Biochemist: The target is an anti-sigma factor antagonist from Eubacteriales.

Its sequence is: MYSLERKGGTLILHMSEELDHHMANQVSRTVDTQIEKGDVRVLIFDFEGMTFMDSSGIGMVLGRNRKMEFLGGKTYVTGISPSVDRIFSMSGLYRIISKYQERNEAYEPRK

The starting minibinder is: MTLAEKKAEARDNVVFIKRLYKNIFRYYVRIFKKAGGDAELLGELKDLEFVLKSLKESLKEQEDIIAQ

Predicted complex (target, then binder):
């Protein structure tokens, strides 16, 4: 299950439950549609509610990161559980995509 | 953490990495078959090649722990 949140030039994808091949394809299409509308400068994948992720989640993130880089934008990941962290760490994904940190850009927690 | 505990964790990691590698490789092959010169897909293939190499390095690290 997933939901989309847009705040100006920032697009946030909130994911929950299981990320399998079917959900990864759905998320990819939804995000691609939003990027094609334009004015997306930051993409954040929020894994906070995720209970399971298979390897298709890596492809989803990498594919969207390539689209964002082509447009001069940035992609981040956040809400990383220990299980997701294990996948991303051992696959070297963090060498390609950064964890979101509140100082990295205009999207900040409410203060 | 004891050596025995480190080895047990490493054995679990070996199983996990091998499964992940197999699944990433299948996805890589699927993208490779449809890339056809598409710049975005070629870029994703480069990233997936890095991921596969990184998984092999992670696997070797775990195997070295087991061999201690």
């Amino acid at each position: 299950m997933y939901s989309l949140e847009r705040k100006g030039g920032t697009l946030i994808l909130h994911m929950s439950e299981e990320l399998d091949h079917h959900m990864a394809n759905q998320v990819s299409r939804t995000v691609d549609t939003q990027i094609e509308k334009g004015d997306v400068r930051v993409l954040i994948f929020d894994f906070e509610g995720m209970t399971f992720m298979d390897s298709s989640g890596i492809g989803m993130v990498l594919g969207r990161n390539r689209k964002m880089e082509f447009l001069g934008g940035k992609t981040y990941v956040t809400g990383i559980s220990p299980s997701v962290d294990r996948i991303f760490s051992m696959s070297g994904l963090y060498r390609i995509i950064s964890k979101y940190q509140e100082r990295n850009e205009a999207y900040e927690p409410r203060k | 953490m004891t050596l025995a505990e480190k080895k047990a964790e490493a054995r679990d990691n070996v199983v996990f990495i091998k499964r992940l590698y197999k699944n990433i490789f299948r996805y890589y092959v699927r993208i490779f078959k449809k890339a056809g010169g598409d710049a975005e897909l070629l870029g994703e293939l480069k990233d997936l090649e890095f991921v596969l190499k990184s998984l092999k390095e992670s696997l070797k690290e775990q195997e070295d722990i087991i061999a201690q």

Structural biologist: The structures and binding outcomes here are all computed predictions, with no experimental measurements behind them.

Biochemist: What does D47E do in the binder's second helix?

Structural biologist: It is predicted to impair binding severely. Asp47 forms a salt bridge with the target's Arg66 and rests against its Leu62 and Ile96, whereas the glutamate variant cannot be placed reliably on the target. The charge is unchanged, so the extra methylene may be an awkward fit. The starting design remains our baseline, the best design so far.

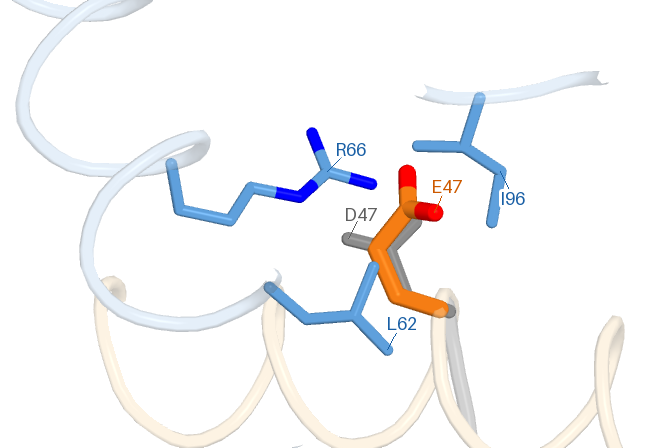
D47E is overlaid on the earlier design's pose, with the old side chain gray, the new one orange, and target residues Leu62, Arg66 and Ile96 blue. In every panel, a dashed line is a polar contact in that particular model; some don't hold up in repeat predictions, and the text doesn't count them.

Biochemist: And D12S, in the first helix?

Structural biologist: Predicted binding is about the same, so the baseline stays. The binder's Asp12 pairs with the target's Arg86, while the small, neutral serine finds no lasting partner. Elsewhere, binder Glu40 picks up contact with target Phe70. The salt bridge seems dispensable in this setting.

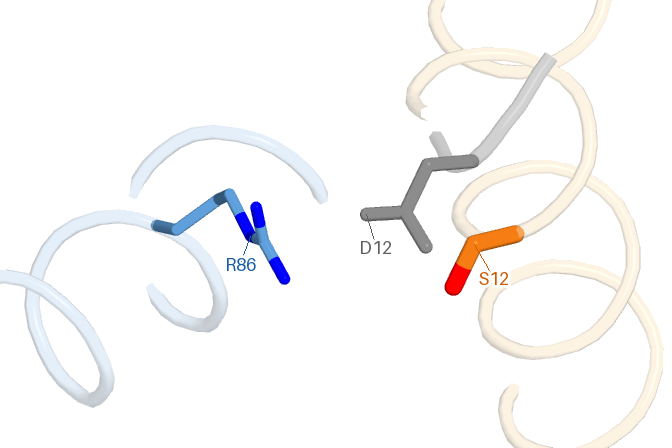
D12S is shown with the target's Arg86.

Biochemist: How does F16D fare, a turn along that helix?

Structural biologist: This variant is a far poorer predicted binder and is dropped. The binder's Phe16 lies against the target's Arg86, Ile87 and Met90; with aspartate, no dependable bound arrangement emerges. A short, charged side chain probably cannot cover that largely greasy surface, and burying a carboxylate is costly.

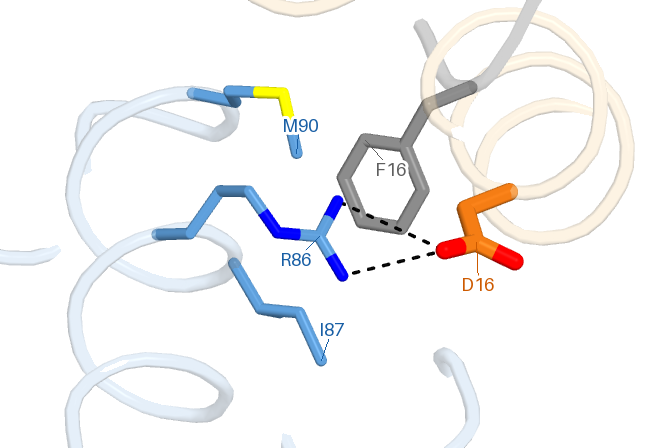
F16D appears beside target residues Arg86, Ile87 and Met90.

Biochemist: What about I17V, next door?

Structural biologist: It is predicted to improve binding and becomes the baseline. Valine touches the target's Met90 just as isoleucine does, while binder Ile24 loses contact with target Ser55. A branched hydrophobic residue with one carbon fewer may sit more comfortably against the methionine, but the contacts do not really explain the gain.

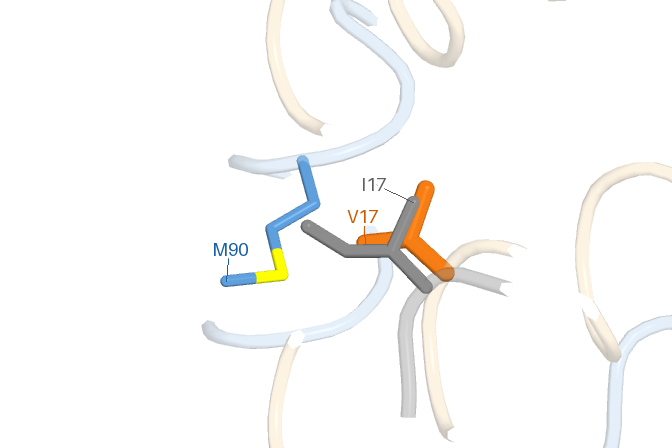
I17V is drawn with the target's Met90.

Biochemist: With Val17 in the binder, what comes of D12N?

Structural biologist: The result is a poorer predicted binder, so Asp12 stays. Asparagine has a similar shape but no charge, and the salt bridge to target Arg86 fades to a glancing contact. Serine gives up that bridge without a penalty, though on the earlier baseline, so lost charge alone is an incomplete explanation.

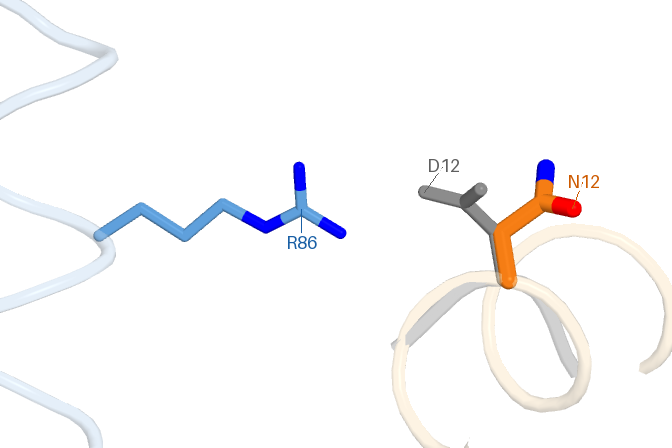
D12N is shown alongside target Arg86.

Biochemist: What happens with N13D, also in the first helix?

Structural biologist: It is predicted to impair binding greatly, and the baseline holds. The binder's Asn13 hydrogen-bonds to target Arg86 and leans on target Met90. Aspartate keeps the methionine contact and forms a salt bridge with Arg86, but binder Asp12 loses its own bridge to that arginine. Binder Ile24 also regains target Ser55. The adjacent carboxylates may be competing for one partner, so a new salt bridge need not be a net gain.

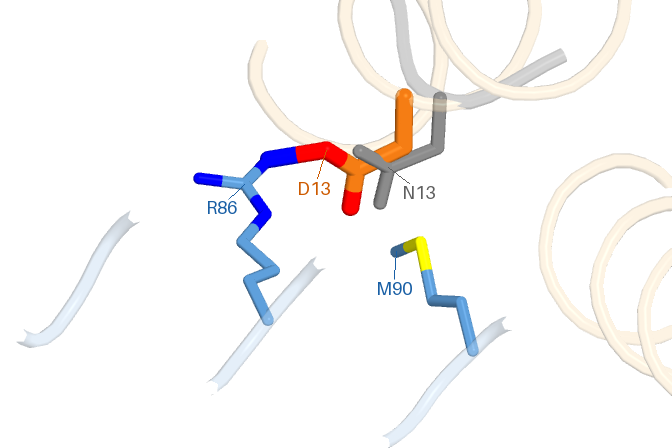
N13D appears with the target's Arg86 and Met90.

Biochemist: And N13V at the same position?

Structural biologist: That is a much poorer predicted binder too, and is set aside. The variant has no trustworthy placement on the target, so there are no new contacts to read. Valine's side chain cannot make asparagine's hydrogen bond to target Arg86, which plausibly contributes.

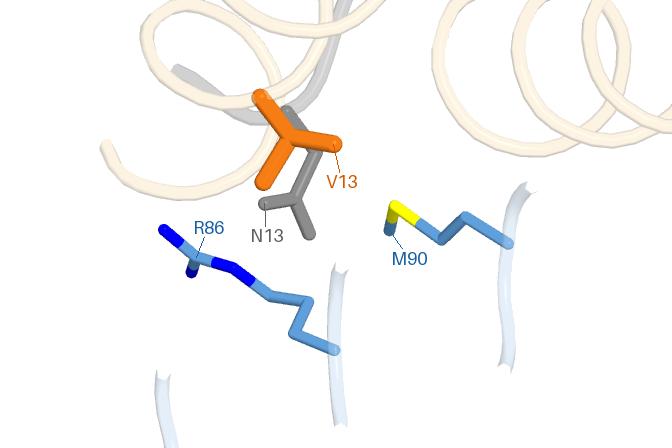
N13V is pictured with target residues Arg86 and Met90.

Biochemist: Back on the second helix, how does V51L do?

Structural biologist: The replacement is predicted to impair binding and is not kept. The binder's Val51 meets target Ser91, and leucine extends to the target's Gly92 and Leu93 as well. However, binder Phe50 comes away from Gly92, and binder Leu55 and Ser58 lose their packing against target Met90. The larger side chain seems to win its contacts at its neighbours' expense.

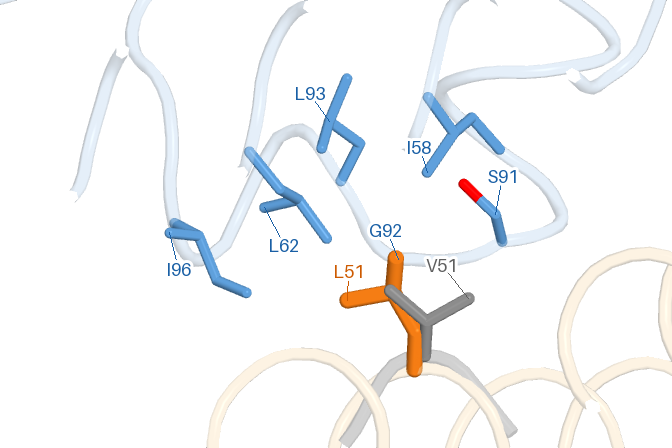
V51L is shown among target residues including Ser91, Gly92 and Leu93.

Biochemist: What is the effect of I24R, in the first helix?

Structural biologist: This variant is a better predicted binder, so the baseline now carries I17V+I24R. In the previous baseline, Ile24 sits against the target's Ile58. Arginine instead lies against target Ser55 and hydrogen-bonds to it, while binder Val51 loses contact with target Ser91. A long side chain with a hydrogen-bonding tip may suit this polar spot better than a purely hydrophobic one.

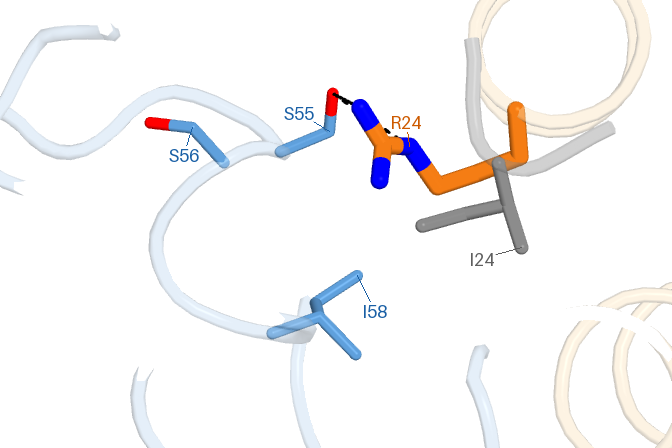
I24R is drawn with the target's Ser55, Ser56 and Ile58.

Biochemist: And L20R, one turn earlier?

Structural biologist: It makes a far poorer predicted binder, so Leu20 is retained. The leucine nestles against target Ser55, whereas arginine only grazes that residue and target Ile87. Binder Ser54 gains contact with target Ser91. My reading is that the replacement trades useful nonpolar packing for a charge with no partner.

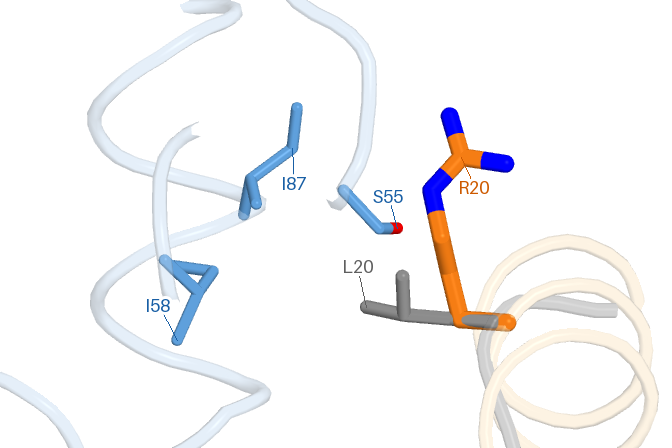
L20R appears with target residues Ser55, Ile58 and Ile87.

Biochemist: How does N13Q compare with the baseline?

Structural biologist: It is predicted to impair binding and is left behind. Glutamine preserves both the hydrogen bond to target Arg86 and the contact with target Met90, and binder Leu20 now reaches target Ile87. Nothing in those contacts accounts for the decline, although a longer, more flexible amide may cost more to hold in place.

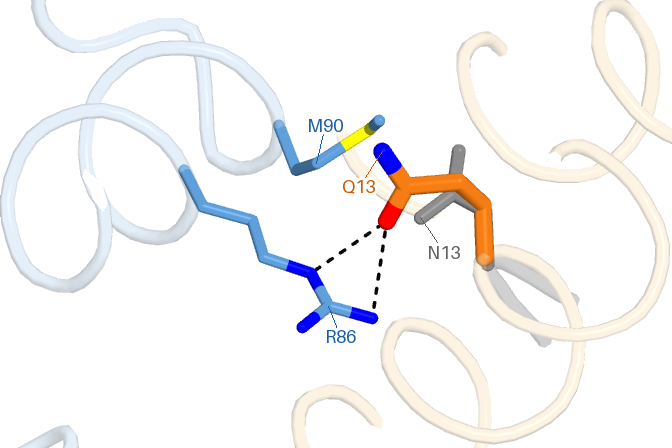
N13Q is shown next to the target's Arg86 and Met90.

Biochemist: What does L20Q give?

Structural biologist: A poorer predicted binder, leaving the baseline unchanged. Like arginine, glutamine gives up leucine's firm contact with target Ser55 and merely brushes it and Ile87, while binder Ser54 again meets target Ser91. Since glutamine is neutral, the trouble at this position probably extends to polarity in general.

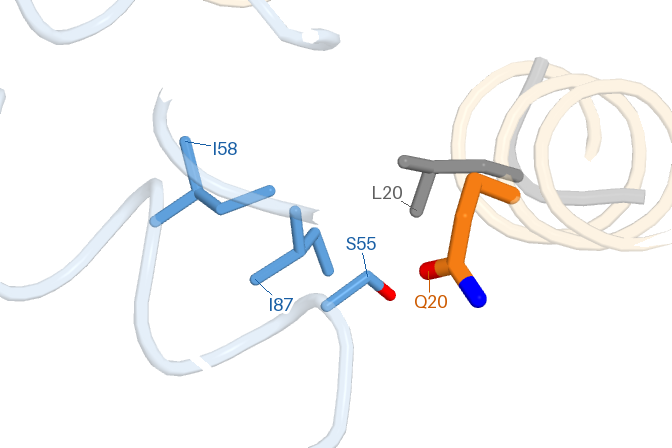
L20Q is pictured with the target's Ser55, Ile58 and Ile87.

Biochemist: What about Q62M, toward the end of the second helix?

Structural biologist: This replacement is predicted to impair binding, so the binder keeps Gln62. The glutamine is only just in reach of target Met90, and methionine has no consistent target contact, though binder Leu20 gains one with target Ile87. Such small shifts leave the result unexplained.

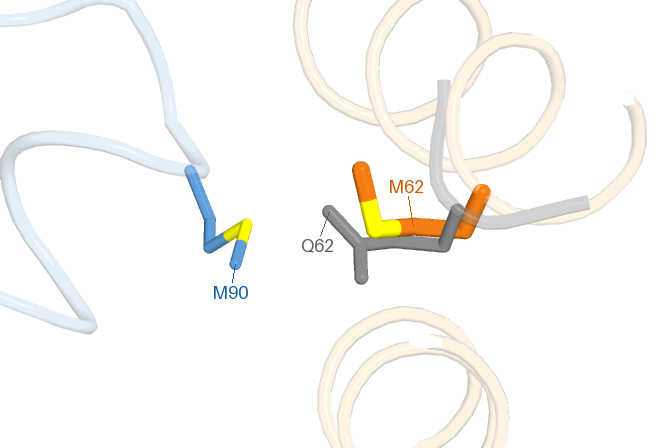
Q62M is drawn with target Met90.

Biochemist: And L59Y, on the same helix?

Structural biologist: Predicted binding is essentially unchanged, and so is the baseline. Neither leucine nor tyrosine engages the target steadily from here, so the aromatic ring and its hydroxyl presumably have nothing to add to the interface.

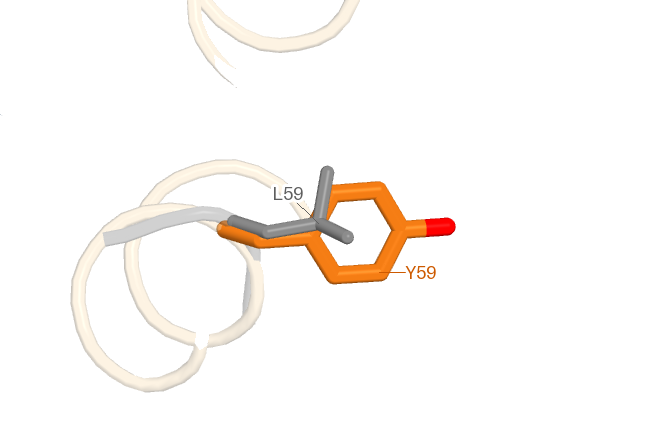
L59Y is shown with no target residue close enough to draw.

Biochemist: Returning to the first helix, how does F16I turn out?

Structural biologist: It is a comparable predicted binder, and Phe16 stays in the baseline. Isoleucine holds on to the target's Arg86 and Met90 but not its Ile87. Meanwhile, binder Leu20, Val51 and Ser54 gain contact with target Ile87, Ile58 and Ser91, respectively. Binder Asp12 loses its bridge to Arg86, and binder Val17 its contact with Met90. These shifts may cancel out. Set beside the aspartate variant, this suggests that hydrophobic bulk matters more here than an aromatic ring.

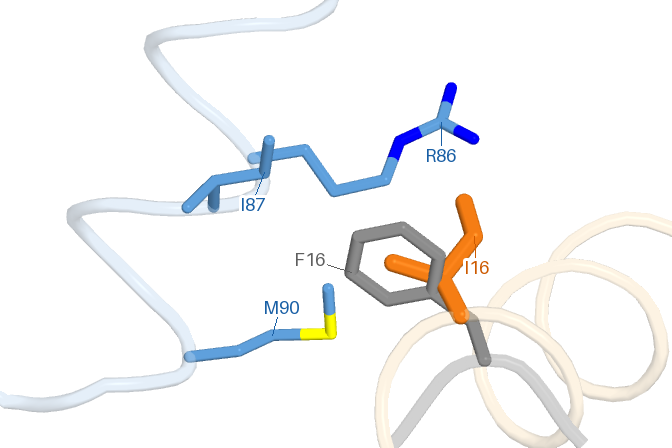
F16I appears beside the target's Arg86, Ile87 and Met90.

Biochemist: What does D47E do on the present baseline?

Structural biologist: It is again predicted to impair binding, less drastically this time, and is not adopted. Glutamate keeps aspartate's contact with target Leu62 and its salt bridge to target Arg66, and also presses against that arginine. Binder Glu40 gains a bridge to Arg66, but the backbone of binder Gly43 loses its hydrogen bond to it, and binder Phe16 parts from target Met90. The shorter aspartate may hold the arginine where it best suits the surrounding interface.

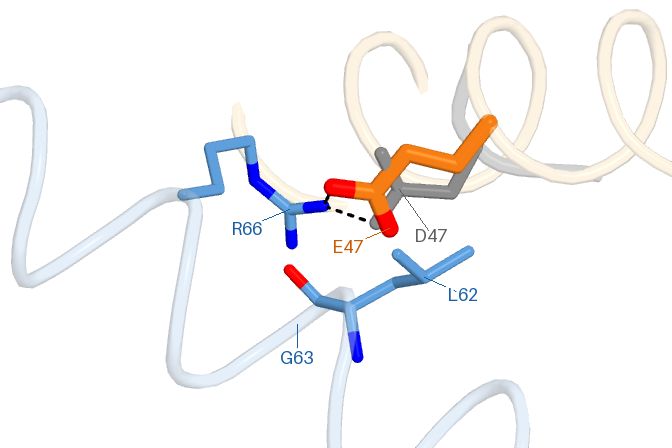
D47E is shown with target residues Leu62, Gly63 and Arg66.

Biochemist: How about L20M?

Structural biologist: It is neither a better nor a poorer predicted binder to any clear degree, so Leu20 remains. Methionine settles against the target's Ile87 where leucine meets its Ser55. Given the arginine and glutamine variants, the position appears to want a nonpolar side chain, with some freedom in shape.

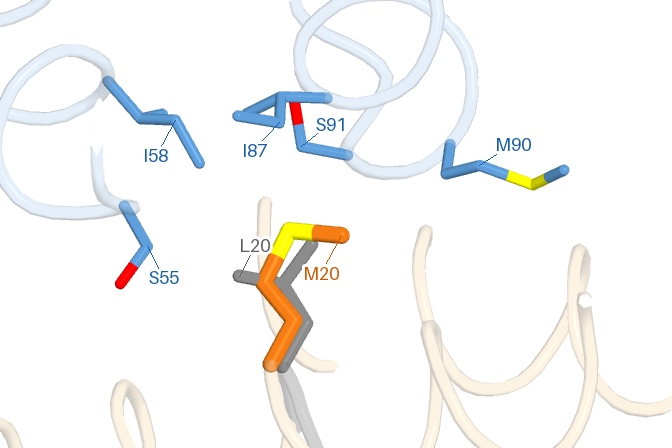
L20M is drawn among target residues including Ser55, Ile87 and Met90.

Biochemist: And E40I, early in the second helix?

Structural biologist: Predicted binding hardly moves, and the replacement is not carried forward. The binder's Glu40 forms a salt bridge with target Lys67 but also lies near the like charge of target Asp32. Isoleucine makes no persistent contact. Removing an attraction and a repulsion together may leave little net effect.

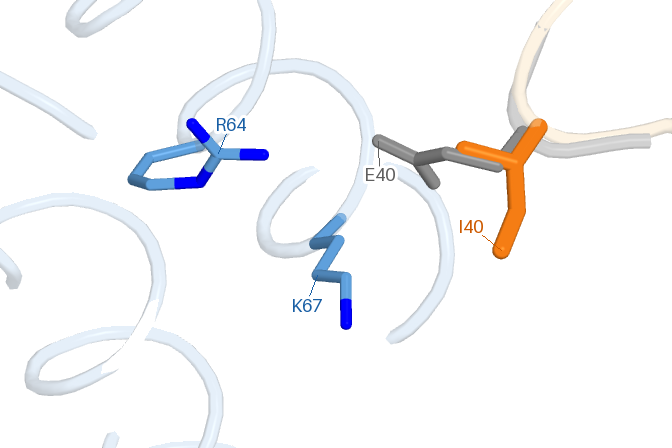
E40I is pictured with the target's Arg64 and Lys67.

Biochemist: Which variant ranks best overall?

Structural biologist: The one carrying I17V+I24R, which is a far better predicted binder than the starting design and has a confidently modelled interface.

Its sequence is: MTLAEKKAEARDNVVFVKRLYKNRFRYYVRIFKKAGGDAELLGELKDLEFVLKSLKESLKEQEDIIAQ

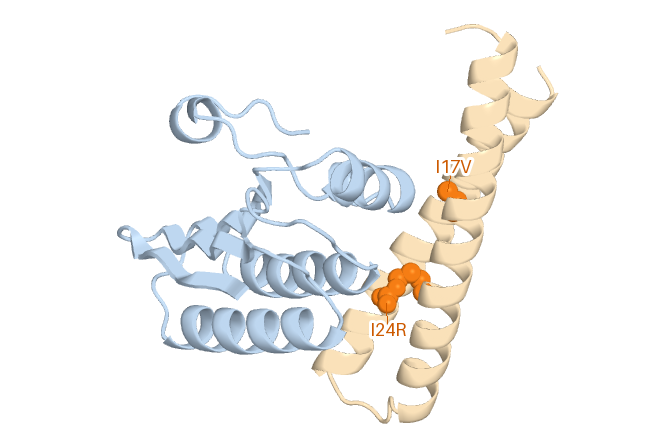
The whole final complex is shown with the target pale blue, the binder pale orange, and the side chains changed by I17V+I24R as orange spheres.

Biochemist: So what does this target want from a binder?

Structural biologist: On the binder's first helix, the predictions favor nonpolar side chains facing the target's Met90, Ile87 and Ser55: phenylalanine or isoleucine at 16, valine over isoleucine at 17, and leucine or methionine at 20. Hydrogen bonds flank that patch, from binder Asn13 to target Arg86 and from binder Arg24 to target Ser55. Position 13 is especially particular, with asparagine preferred to aspartate, valine and even glutamine.

On the second helix, they favor the short aspartate at 47 for target Arg66, which also bonds to the backbone of binder Gly43, and a compact valine at 51. Binder Phe50 covers target Gly92, Arg95 and Ile96, binder Leu55 and Ser58 meet target Met90, and binder Glu57 pairs with Arg95, though no variant tests those positions.

The predictions argue against an acid at 13 or 16, a polar or charged residue at 20, and a longer side chain at 47 or 51. Asparagine at 12 and methionine at 62 are also disfavored, for less clear reasons. The salt bridges from binder positions 12 and 40 can each be given up with little predicted cost, so well-fitted nonpolar packing and polar side chains of suitable length appear to matter more than extra charge pairs.